The target is a coat protein from the Leviviricetes, a class of RNA bacteriophages: MLGDLTLNTLTFVKTEADSQTGSKWKETSRGVNLPENLTLRSQPYVDSKTKKSGIQTQLFLERIVTLADTTLGGPSASLVVRVPSDSGVVASDVASLITRLVNLLHGTSNTLGLDLKDEIFNDGQK

The starting design is a 76-residue minibinder: QAPLELAIAMSAGGIGVGLMIFANSGPGYGAWDALSEEEQEEFLEEMLLPADPTPEEVEAFRERLRALARRQREEQ

Backbone model:
């Protein structure tokens, strides 16, 4: 069972454990009403085409800010990982795939790059 | 229907990984949970990029992201 987390120097304090909505953490250095919220949830899945089953894990992170219209909202990200219930799949296979995905977006390899996000962003998306 | 900023999926050996990023969404918006089972499967199929992609695969994927961004702007 995970306890409190430190992510990129920010402290996330655990607020819920193993509920129907998953485990939750809250980071409140900017004040309790402007948190970052992290949710981790796992549930079984069945692929509708192959009928194979496994465990799906979702990580959801959001940063709450005060928007220009004074309402609350902000950026968020969801990472979903599906791991089939196959005895041939090991933890290093999962870690390796996540690392390759991250390397496309960030870090030294950065193949797709933040510049792709800037191109999309610069087409008038705000 | 929050505006999708980035969507990418990758698979190998039966393992699937998907990432969705939104530039601005309301508090507690669970992007994956807002998708139907069909939409979740379509996401993993449409946003799939092979591990260790070739430059041609990267460029094709970039064009799909640009097309998605254009569609979202037209619907707004």
């Amino acid at each position: 069972m995970l306890g409190d987390l430190t992510l990129n120097t920010l402290t996330f304090v655990k607020t819920e454990a193993d509920s129907q909505t998953g485990s939750k953490w809250k980071e409140t250095s900017r004040g309790v009403n402007l948190p970052e919220n992290l949710t981790l949830r796992s549930q079984p899945y069945v692929d509708s085409k192959t009928k194979k089953s496994g465990i799906q894990t979702q990580l959801f992170l959001e940063r709450i800010v005060t928007l220009a219209d004074t309402t609350l909202g902000g950026p968020s990200a969801s990472l979903v990982v599906r791991v089939p219930s196959d005895s041939g799949v090991v933890a290093s296979d999962v870690a390796s795939l996540i690392t390759r995905l991250v390397n496309l977006l960030h870090g030294t390899s950065n193949t797709l790059g933040l510049d792709l996000k800037d191109e999309i962003f610069n087409d008038g998306q705000k | 229907q929050a505006p999708l900023e980035l969507a990418i999926a990758m698979s190998a050996g039966g393992i699937g990984v998907g990432l969705m990023i939104f530039a601005n969404s309301g508090p507690g918006y669970g992007a994956w949970d807002a998708l139907s089972e069909e939409e979740q499967e379509e996401f993993l199929e449409e946003m799939l990029l092979p591990a260790d992609p070739t430059p041609e695969e990267v460029e094709a994927f970039r064009e799909r992201l640009r097309a998605l961004a254009r569609r979202q702007r037209e619907e707004q």

The site is an exposed strand edge with a nonpolar surface beside it. The binder's second strand pairs with the target's strand from Gly74 to Arg82, while side chains from both binder strands meet the target's helical residues Leu97, Leu101, Leu104 and Leu105. A binder loop and helix reach a more polar region around the target's Arg41, Lys49 and Glu62. All structures and binding outcomes here are predicted rather than measured. Each variant is compared with the parent sequence, meaning the best design so far.

For the Gly18→Ala variant, the predicted verdict is inconsequential. Binder position 18 hydrogen-bonds to the target's Val80 backbone to backbone, which alanine does just as glycine did. The methyl group seems to fit without adding anything, and the parent sequence stays.

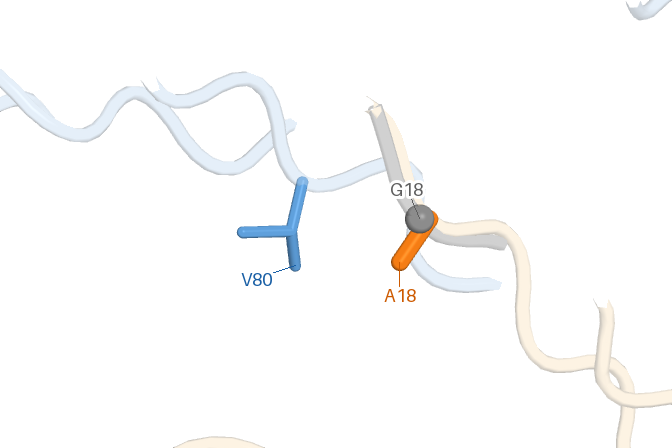
Gly18→Ala beside the target's Val80, with the old residue in gray, the new one in orange and the target in blue. Each close-up shows one of several predicted models, with close polar atoms joined by dashes; the description keeps to bonds found in a majority of the models.

Given Ile15→Lys/Leu19→Ala/Leu65→Asn/Arg73→Glu, binding is expected to be greatly diminished. No reliable bound arrangement emerges. In the parent sequence, Ile15 sits against the target's Val89, Asp93, Val94 and Leu97, and Leu19 against its Leu79, whereas the two helix positions only graze the target. Lost nonpolar packing is a plausible cause, though the edits cannot be separated.

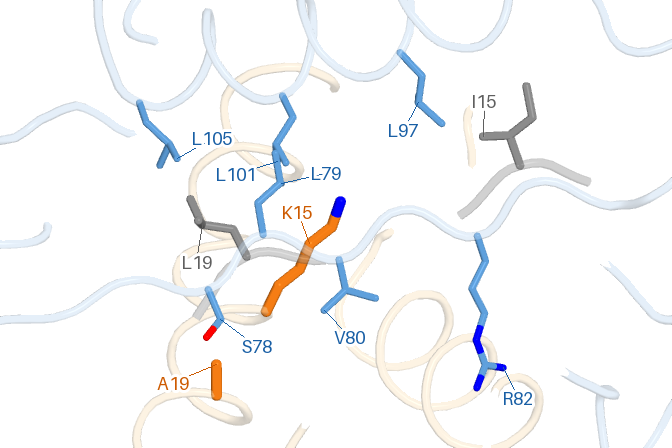
Ile15→Lys and Leu19→Ala, laid onto the parent's pose, near the target's Leu79, Leu97 and Leu101.

Gly16→Glu/Gly18→Pro seems to hurt predicted binding severely, and again the binder finds no dependable position. The two glycines pair with the backbone of the target's Arg82 and Val80. Proline has no amide hydrogen to donate and fits poorly within a sheet, so it is the likelier culprit, but Glu16 is not tested alone.

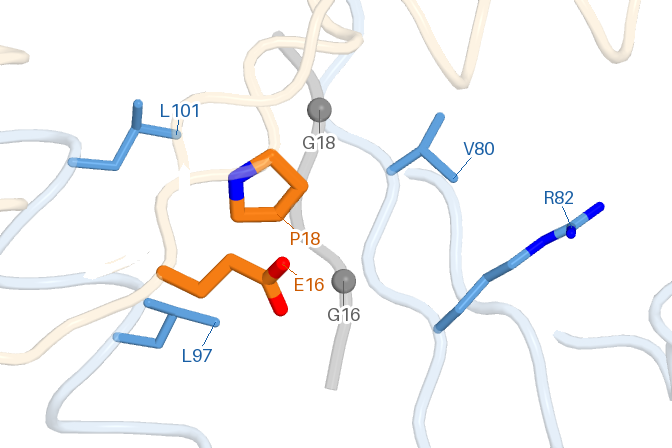
Gly18→Pro and Gly16→Glu, laid onto the parent's pose, opposite the target's Val80 and Arg82.

The Ile8→Tyr/Leu19→Ser variant is predicted to engage the target far less strongly than the parent sequence, with no trustworthy complex to inspect. Ile8 had rested on the target's Leu101 and Leu19 on its Leu79. Tyrosine may be too bulky for the first place, and serine too small and polar for the second.

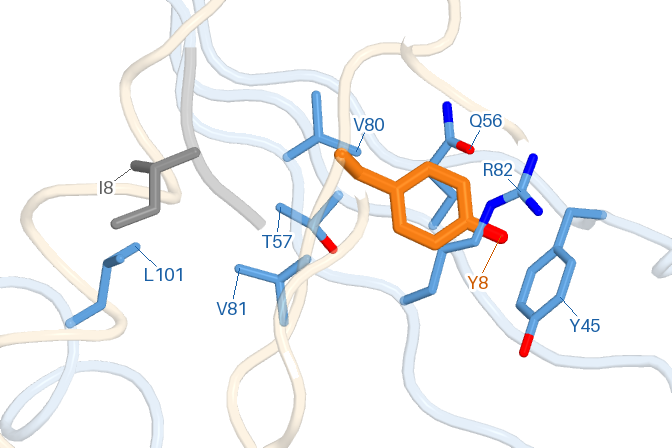
Ile8→Tyr, laid onto the parent's pose, with target residues including Val80, Val81 and Leu101.

On Gly16→Gln/Gly18→Ala/Gly26→Pro, the computed verdict is beneficial, and this becomes the parent sequence. Positions 16 and 18 keep their backbone bonds, and loop position 26 still only brushes the target's Glu62. Elsewhere, the binder's Ala12 now meets the target's Leu97, while Asp33 and Gln40 hydrogen-bond to the target's Gln58 and Arg82, respectively. Replacing flexible glycines may help hold the binding shape. Ala18 was neutral alone, which points to the other edits or to the combination.

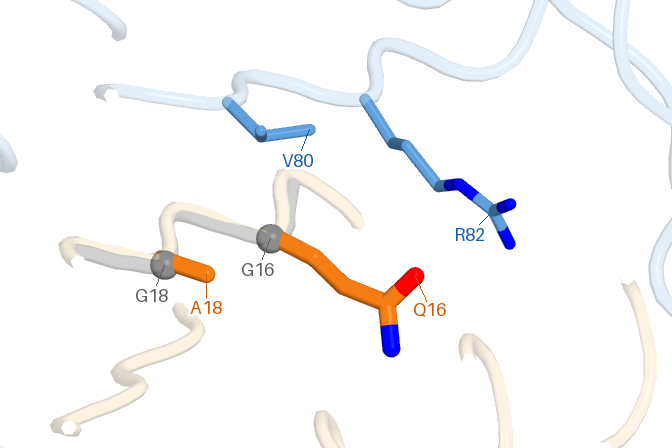
Gly16→Gln and Gly18→Ala alongside the target's Arg82 and Val80.

With Glu5→Ala/Gly28→Asp, expected binding is diminished. Position 5 trades the target's Ile120 for its Phe121, and position 28 loses its backbone hydrogen bond to the target's Glu62. Nearby, the binder's Asn24 lets go of the target's Leu67 and Gly74, and Ser25 loses a bond to the target's Ser76. An aspartate may distort the loop or be repelled by that glutamate, although Ala5 could share the blame.

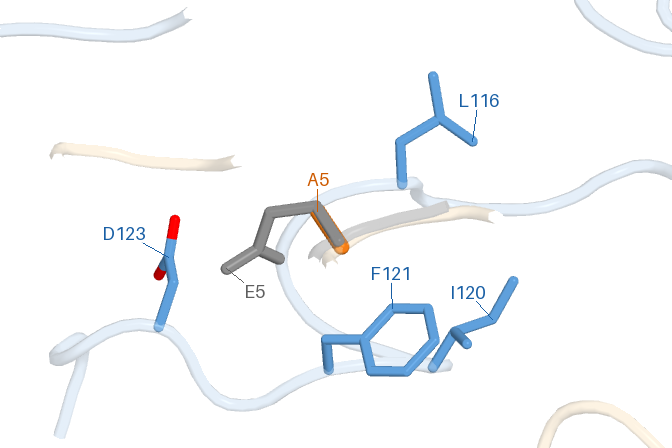
Glu5→Ala near the target's Ile120 and Phe121.

Gly13→Tyr/Gln40→Trp looks neutral for predicted binding. Tyr13 reaches the target's Asp93 from a position that made little contact, and Trp40 replaces a hydrogen bond to the target's Arg82 with packing against Arg82 and Val80. The binder's Glu37 gains a salt bridge to that arginine, but Asn24 and Asp33 lose hydrogen bonds. Gains and losses may cancel, and neither edit is kept.

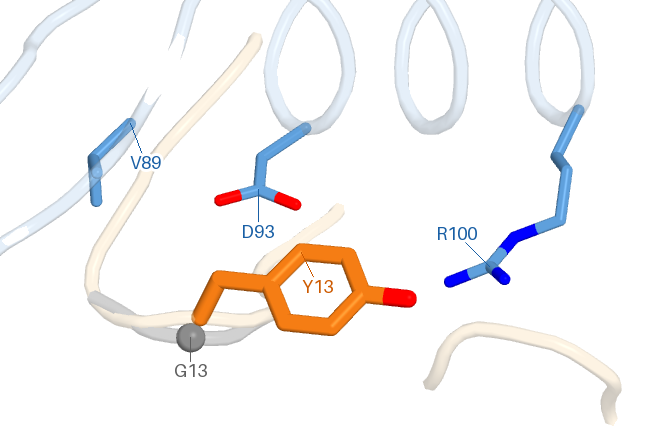
Gly13→Tyr near the target's Val89, Asp93 and Arg100.

The Ala23→Arg/Ala69→Leu variant is modelled as binding more strongly, and both edits carry forward. Ala23 only skimmed the target's Gly74 and Pro75, but the long arginine reaches the backbone of the target's Phe121 and hydrogen-bonds there. Leu69 makes no lasting target contact, so any contribution is probably indirect, perhaps through the binder's own helix. Either edit could be responsible.

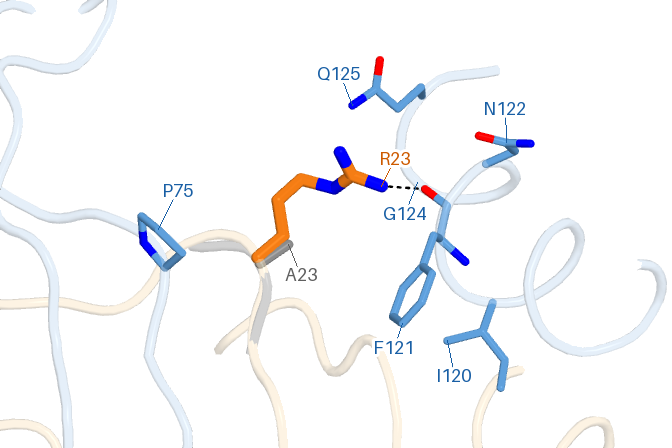
Ala23→Arg with the target's Pro75, Phe121 and neighbouring residues.

For Glu5→Leu, the predicted verdict is beneficial, giving a new parent sequence. The glutamate had lain against the target's Ile120, and the leucine settles on its Phe121. A nonpolar side chain suits this greasy patch, which offers a carboxylate little in return for shedding water. The binder's loop also adjusts, with the backbones of Gly30 and Trp32 bonding to the target's Ser78 and Gln58.

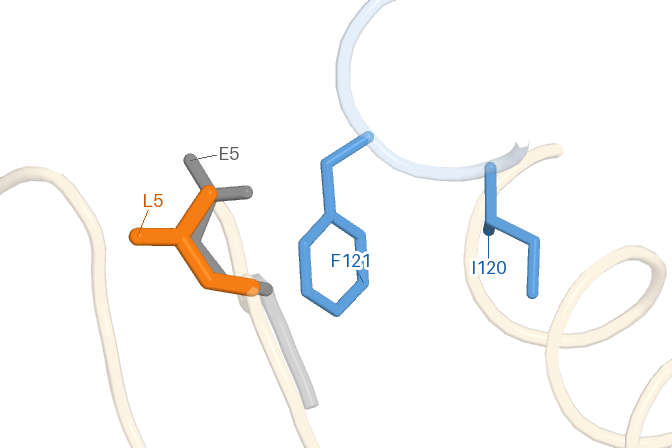
Glu5→Leu beside the target's Ile120 and Phe121.

Given Val58→Leu, binding is expected to be essentially unaltered. Either side chain, projecting from the binder's second helix, rests on the target's Leu112. The extra carbon finds no new partner, and the edit is not adopted.

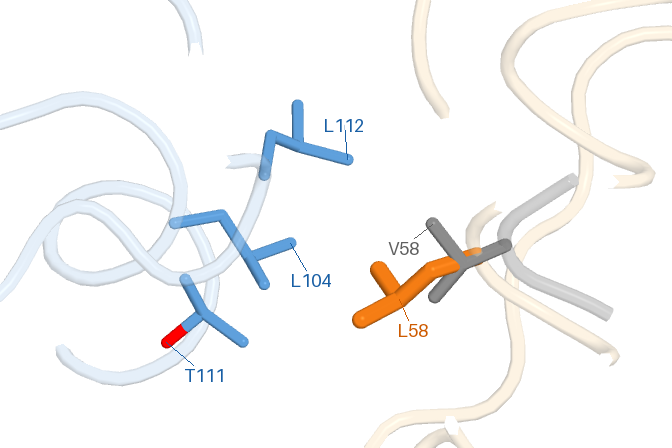
Val58→Leu near the target's Leu104, Thr111 and Leu112.

Met20→Phe/Arg23→Ala/Val58→Leu appears to hurt predicted binding. Phe20 keeps the backbone bond to the target's Ser78 and adds side-chain packing there, while Leu58 stays on the target's Leu112. Arg23 is by now only grazing the target's Gly74 and Pro75, as its replacement does. The binder's Trp32 loses its backbone bond to the target's Gln58, but other contacts form, so the decline has no clear explanation.

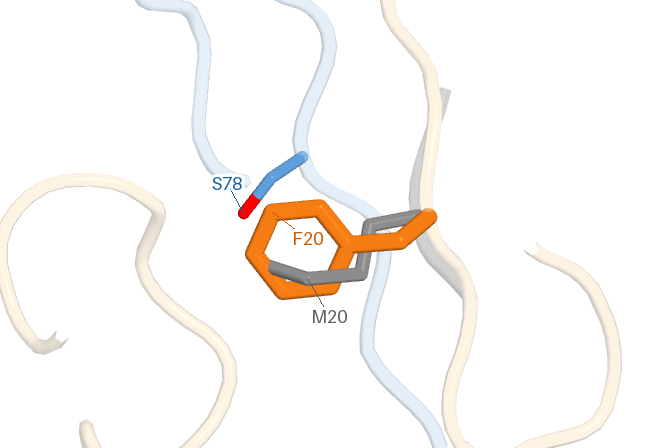
Met20→Phe beside the target's Ser78.

The Glu41→Arg/Val58→Leu variant is predicted to hold the target less strongly than the parent sequence. Although the binder's Glu41 sits near the like-charged Asp47 of the target, it hydrogen-bonds to both the side chain and the backbone of the target's Ser48. Arginine gives up those bonds and lands beside the target's Lys49, exchanging one repulsion for another. Since Leu58 was neutral alone, the charge reversal is the probable cause.

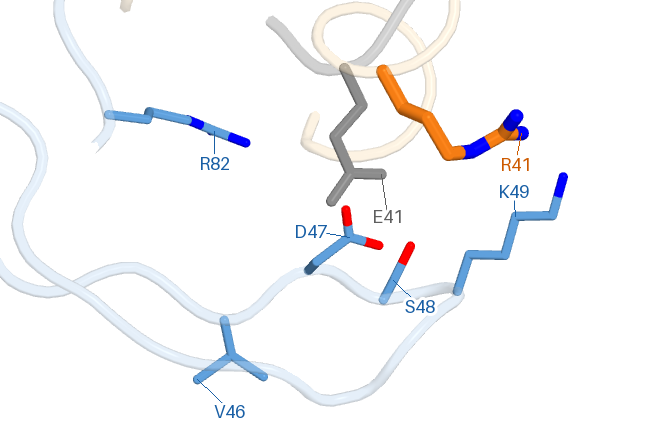
Glu41→Arg near the target's Asp47, Ser48 and Lys49.

On Pro3→Glu/Met20→Phe/Arg23→Ala/Val58→Leu, the computed verdict is beneficial, and all four edits enter the parent sequence. Phe20 again lies against the target's Ser78, and Leu58 now touches its Thr111 as well as Leu112. The binder's Leu19 also reaches the target's Leu101, and Asn24 bonds to the backbone of the target's Gly74. Only Glu3 separates this variant from the unfavorable set of three edits seen earlier, yet position 3 has no stable target contact before or after. Its effect is presumably indirect, perhaps on how the first strand sits.

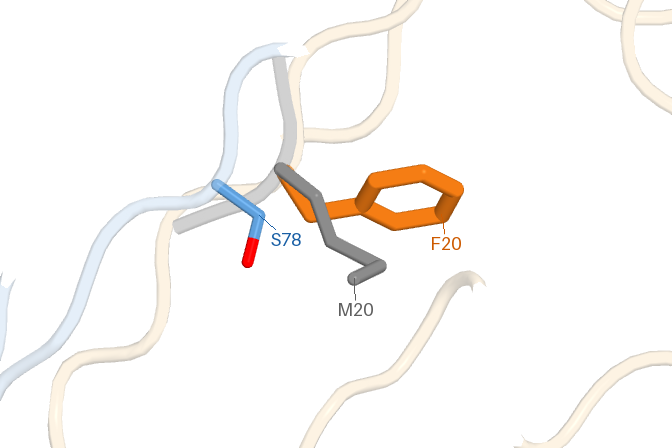
Met20→Phe against the target's Ser78.

With Ile8→Ser/Gly28→Ser, expected binding is sharply diminished. Ser28 retains the backbone hydrogen bond to the target's Glu62 and adds another through its side chain. Ser8, however, touches the target's Leu105 instead of Leu101, and the binder's Leu19 also loses hold of Leu101. A small hydroxyl side chain probably leaves this nonpolar core underfilled, though the loop may also miss its glycine.

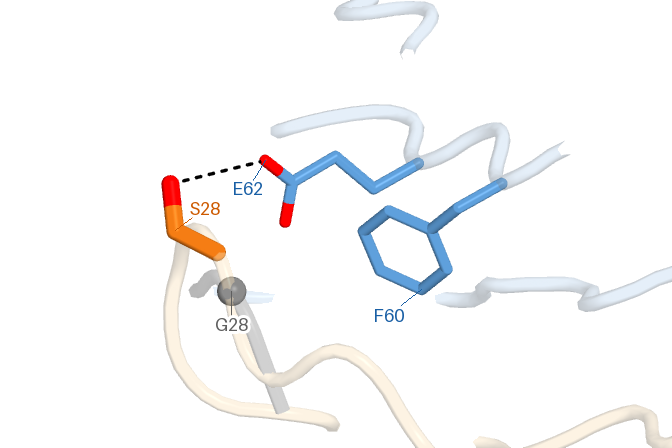
Gly28→Ser near the target's Phe60 and Glu62.

Ile21→Pro/Pro27→Glu/Ala51→Pro seems to damage predicted binding badly. The binder shifts on the target. Glu27 forms a salt bridge with the target's Lys24, but gives up the proline's packing on the target's Ile64, Leu72 and Gly73, and Pro51 barely reaches the target's Arg100, where alanine had rested. Pro21 falls within the pairing strand, and the neighbouring Phe22 loses its backbone bond to the target's Ser76, which suggests a distorted strand.

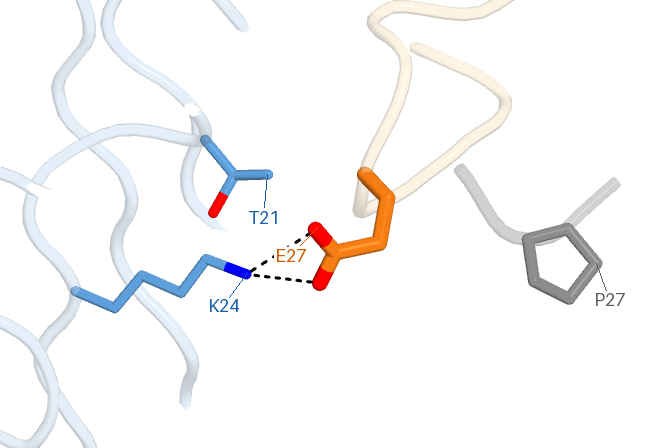
Pro27→Glu near the target's Thr21 and Lys24, with the old binder laid onto the new pose.

The Leu19→Asp variant is predicted to bind far less strongly, and yields no credible bound structure. The leucine had fitted against the target's Leu79 and Leu101, where a buried, unpaired carboxylate would be very costly. This single edit also strengthens the suspicion that losing Leu19 harmed the earlier variants with alanine or serine here.

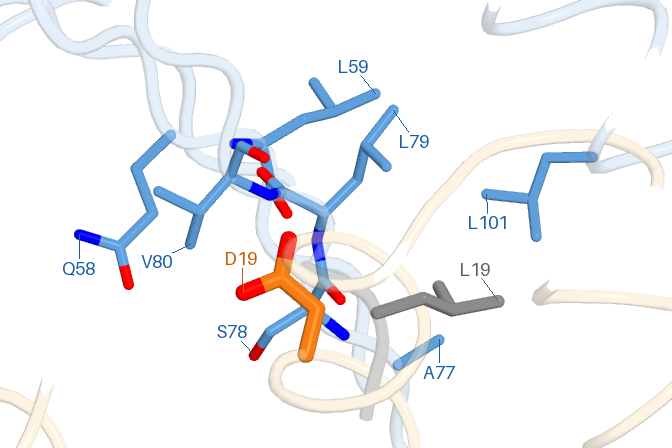
Leu19→Asp, laid onto the parent's pose, among target residues including Leu79 and Leu101.

For Ile15→Lys/Phe22→Leu/Ala23→Tyr/Pro27→Asn, the predicted verdict is strongly detrimental. Lys15 makes a salt bridge with the target's Asp93 but abandons its Val94 and Leu97, and Asn27 keeps none of the proline's packing. Leu22 preserves the backbone bond to the target's Ser76, and Tyr23 adds a bond to the backbone of its Gly124. The new polar contacts apparently cannot repay the lost nonpolar ones, though no edit is isolated.

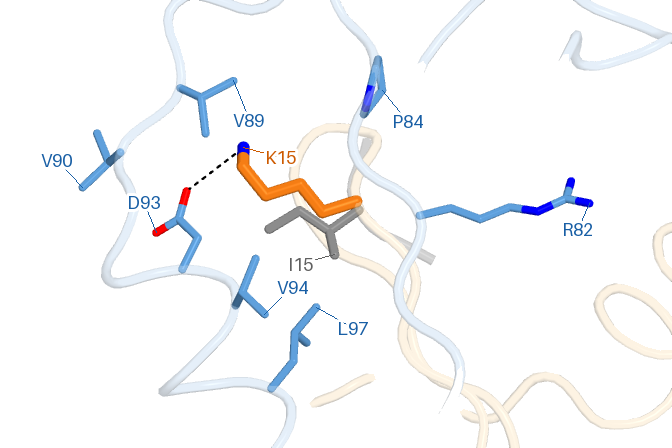
Ile15→Lys near the target's Val89, Asp93, Val94 and Leu97.

Given Ala18→Tyr/Phe20→Met/Leu58→Glu, binding is expected to fall steeply. The strand's backbone bonds survive, and Tyr18 adds packing on the target's Val80. However, Met20 no longer presses on the target's Ser78, Glu58 loses the target's Leu112, and the binder's Trp32 leaves the target's Gln56. Methionine served at position 20 in earlier parents, so crowding by tyrosine or a charge beside the target's leucine seems the likelier problem.

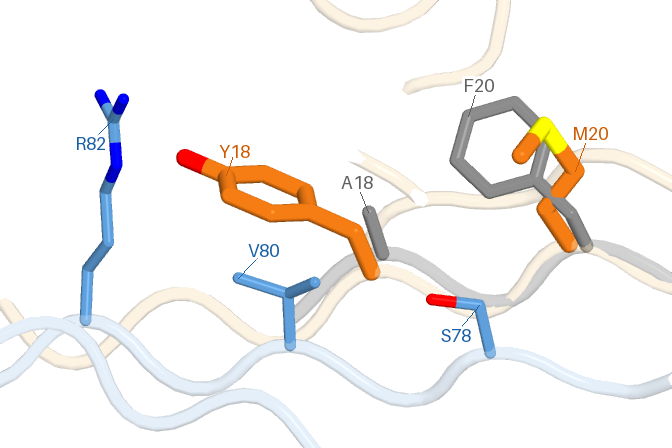
Ala18→Tyr and Phe20→Met alongside the target's Ser78, Val80 and Arg82.

The best design overall carries Pro3→Glu/Glu5→Leu/Gly16→Gln/Gly18→Ala/Met20→Phe/Gly26→Pro/Val58→Leu/Ala69→Leu, with position 23 back at its original alanine. Its interface is modelled with confidence, and it is predicted to bind far better than the starting design: QAELLLAIAMSAGGIQVALFIFANSPPGYGAWDALSEEEQEEFLEEMLLPADPTPEELEAFRERLRALLRRQREEQ

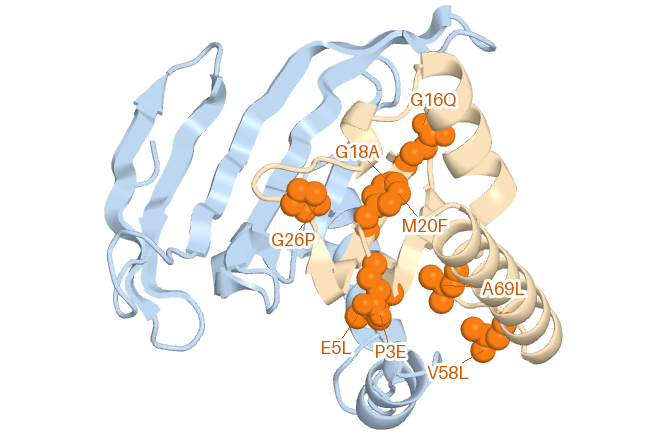
The whole final complex, with the target in pale blue, the binder in pale orange and side chains that differ from the start as orange spheres.

The predictions favor a binder that extends the target's sheet, with positions 16, 18, 20, 22 and 25 pairing with the target's Arg82, Val80, Ser78, Ser76 and Gly74. Glutamine at 16 and alanine at 18 are accommodated, while both variants with proline inside this strand fare very poorly.

They also favor nonpolar side chains next to that strand. The firmest cases, resting on single edits, are Leu19 against the target's Leu79 and Leu101, and Leu5 against its Phe121. Grouped edits suggest keeping Ile8 on the target's Leu101, Ile15 on its Val94 and Leu97, Pro27 on its Ile64 and Leu72, and valine or leucine at 58 on its Leu112.

In the polar region, the predictions favor retaining Glu41 for its bonds to the target's Ser48 and, more tentatively, Gly28 beside the target's Glu62. Above all, they argue against putting charged or small polar residues into the nonpolar positions, even where doing so offers a new salt bridge.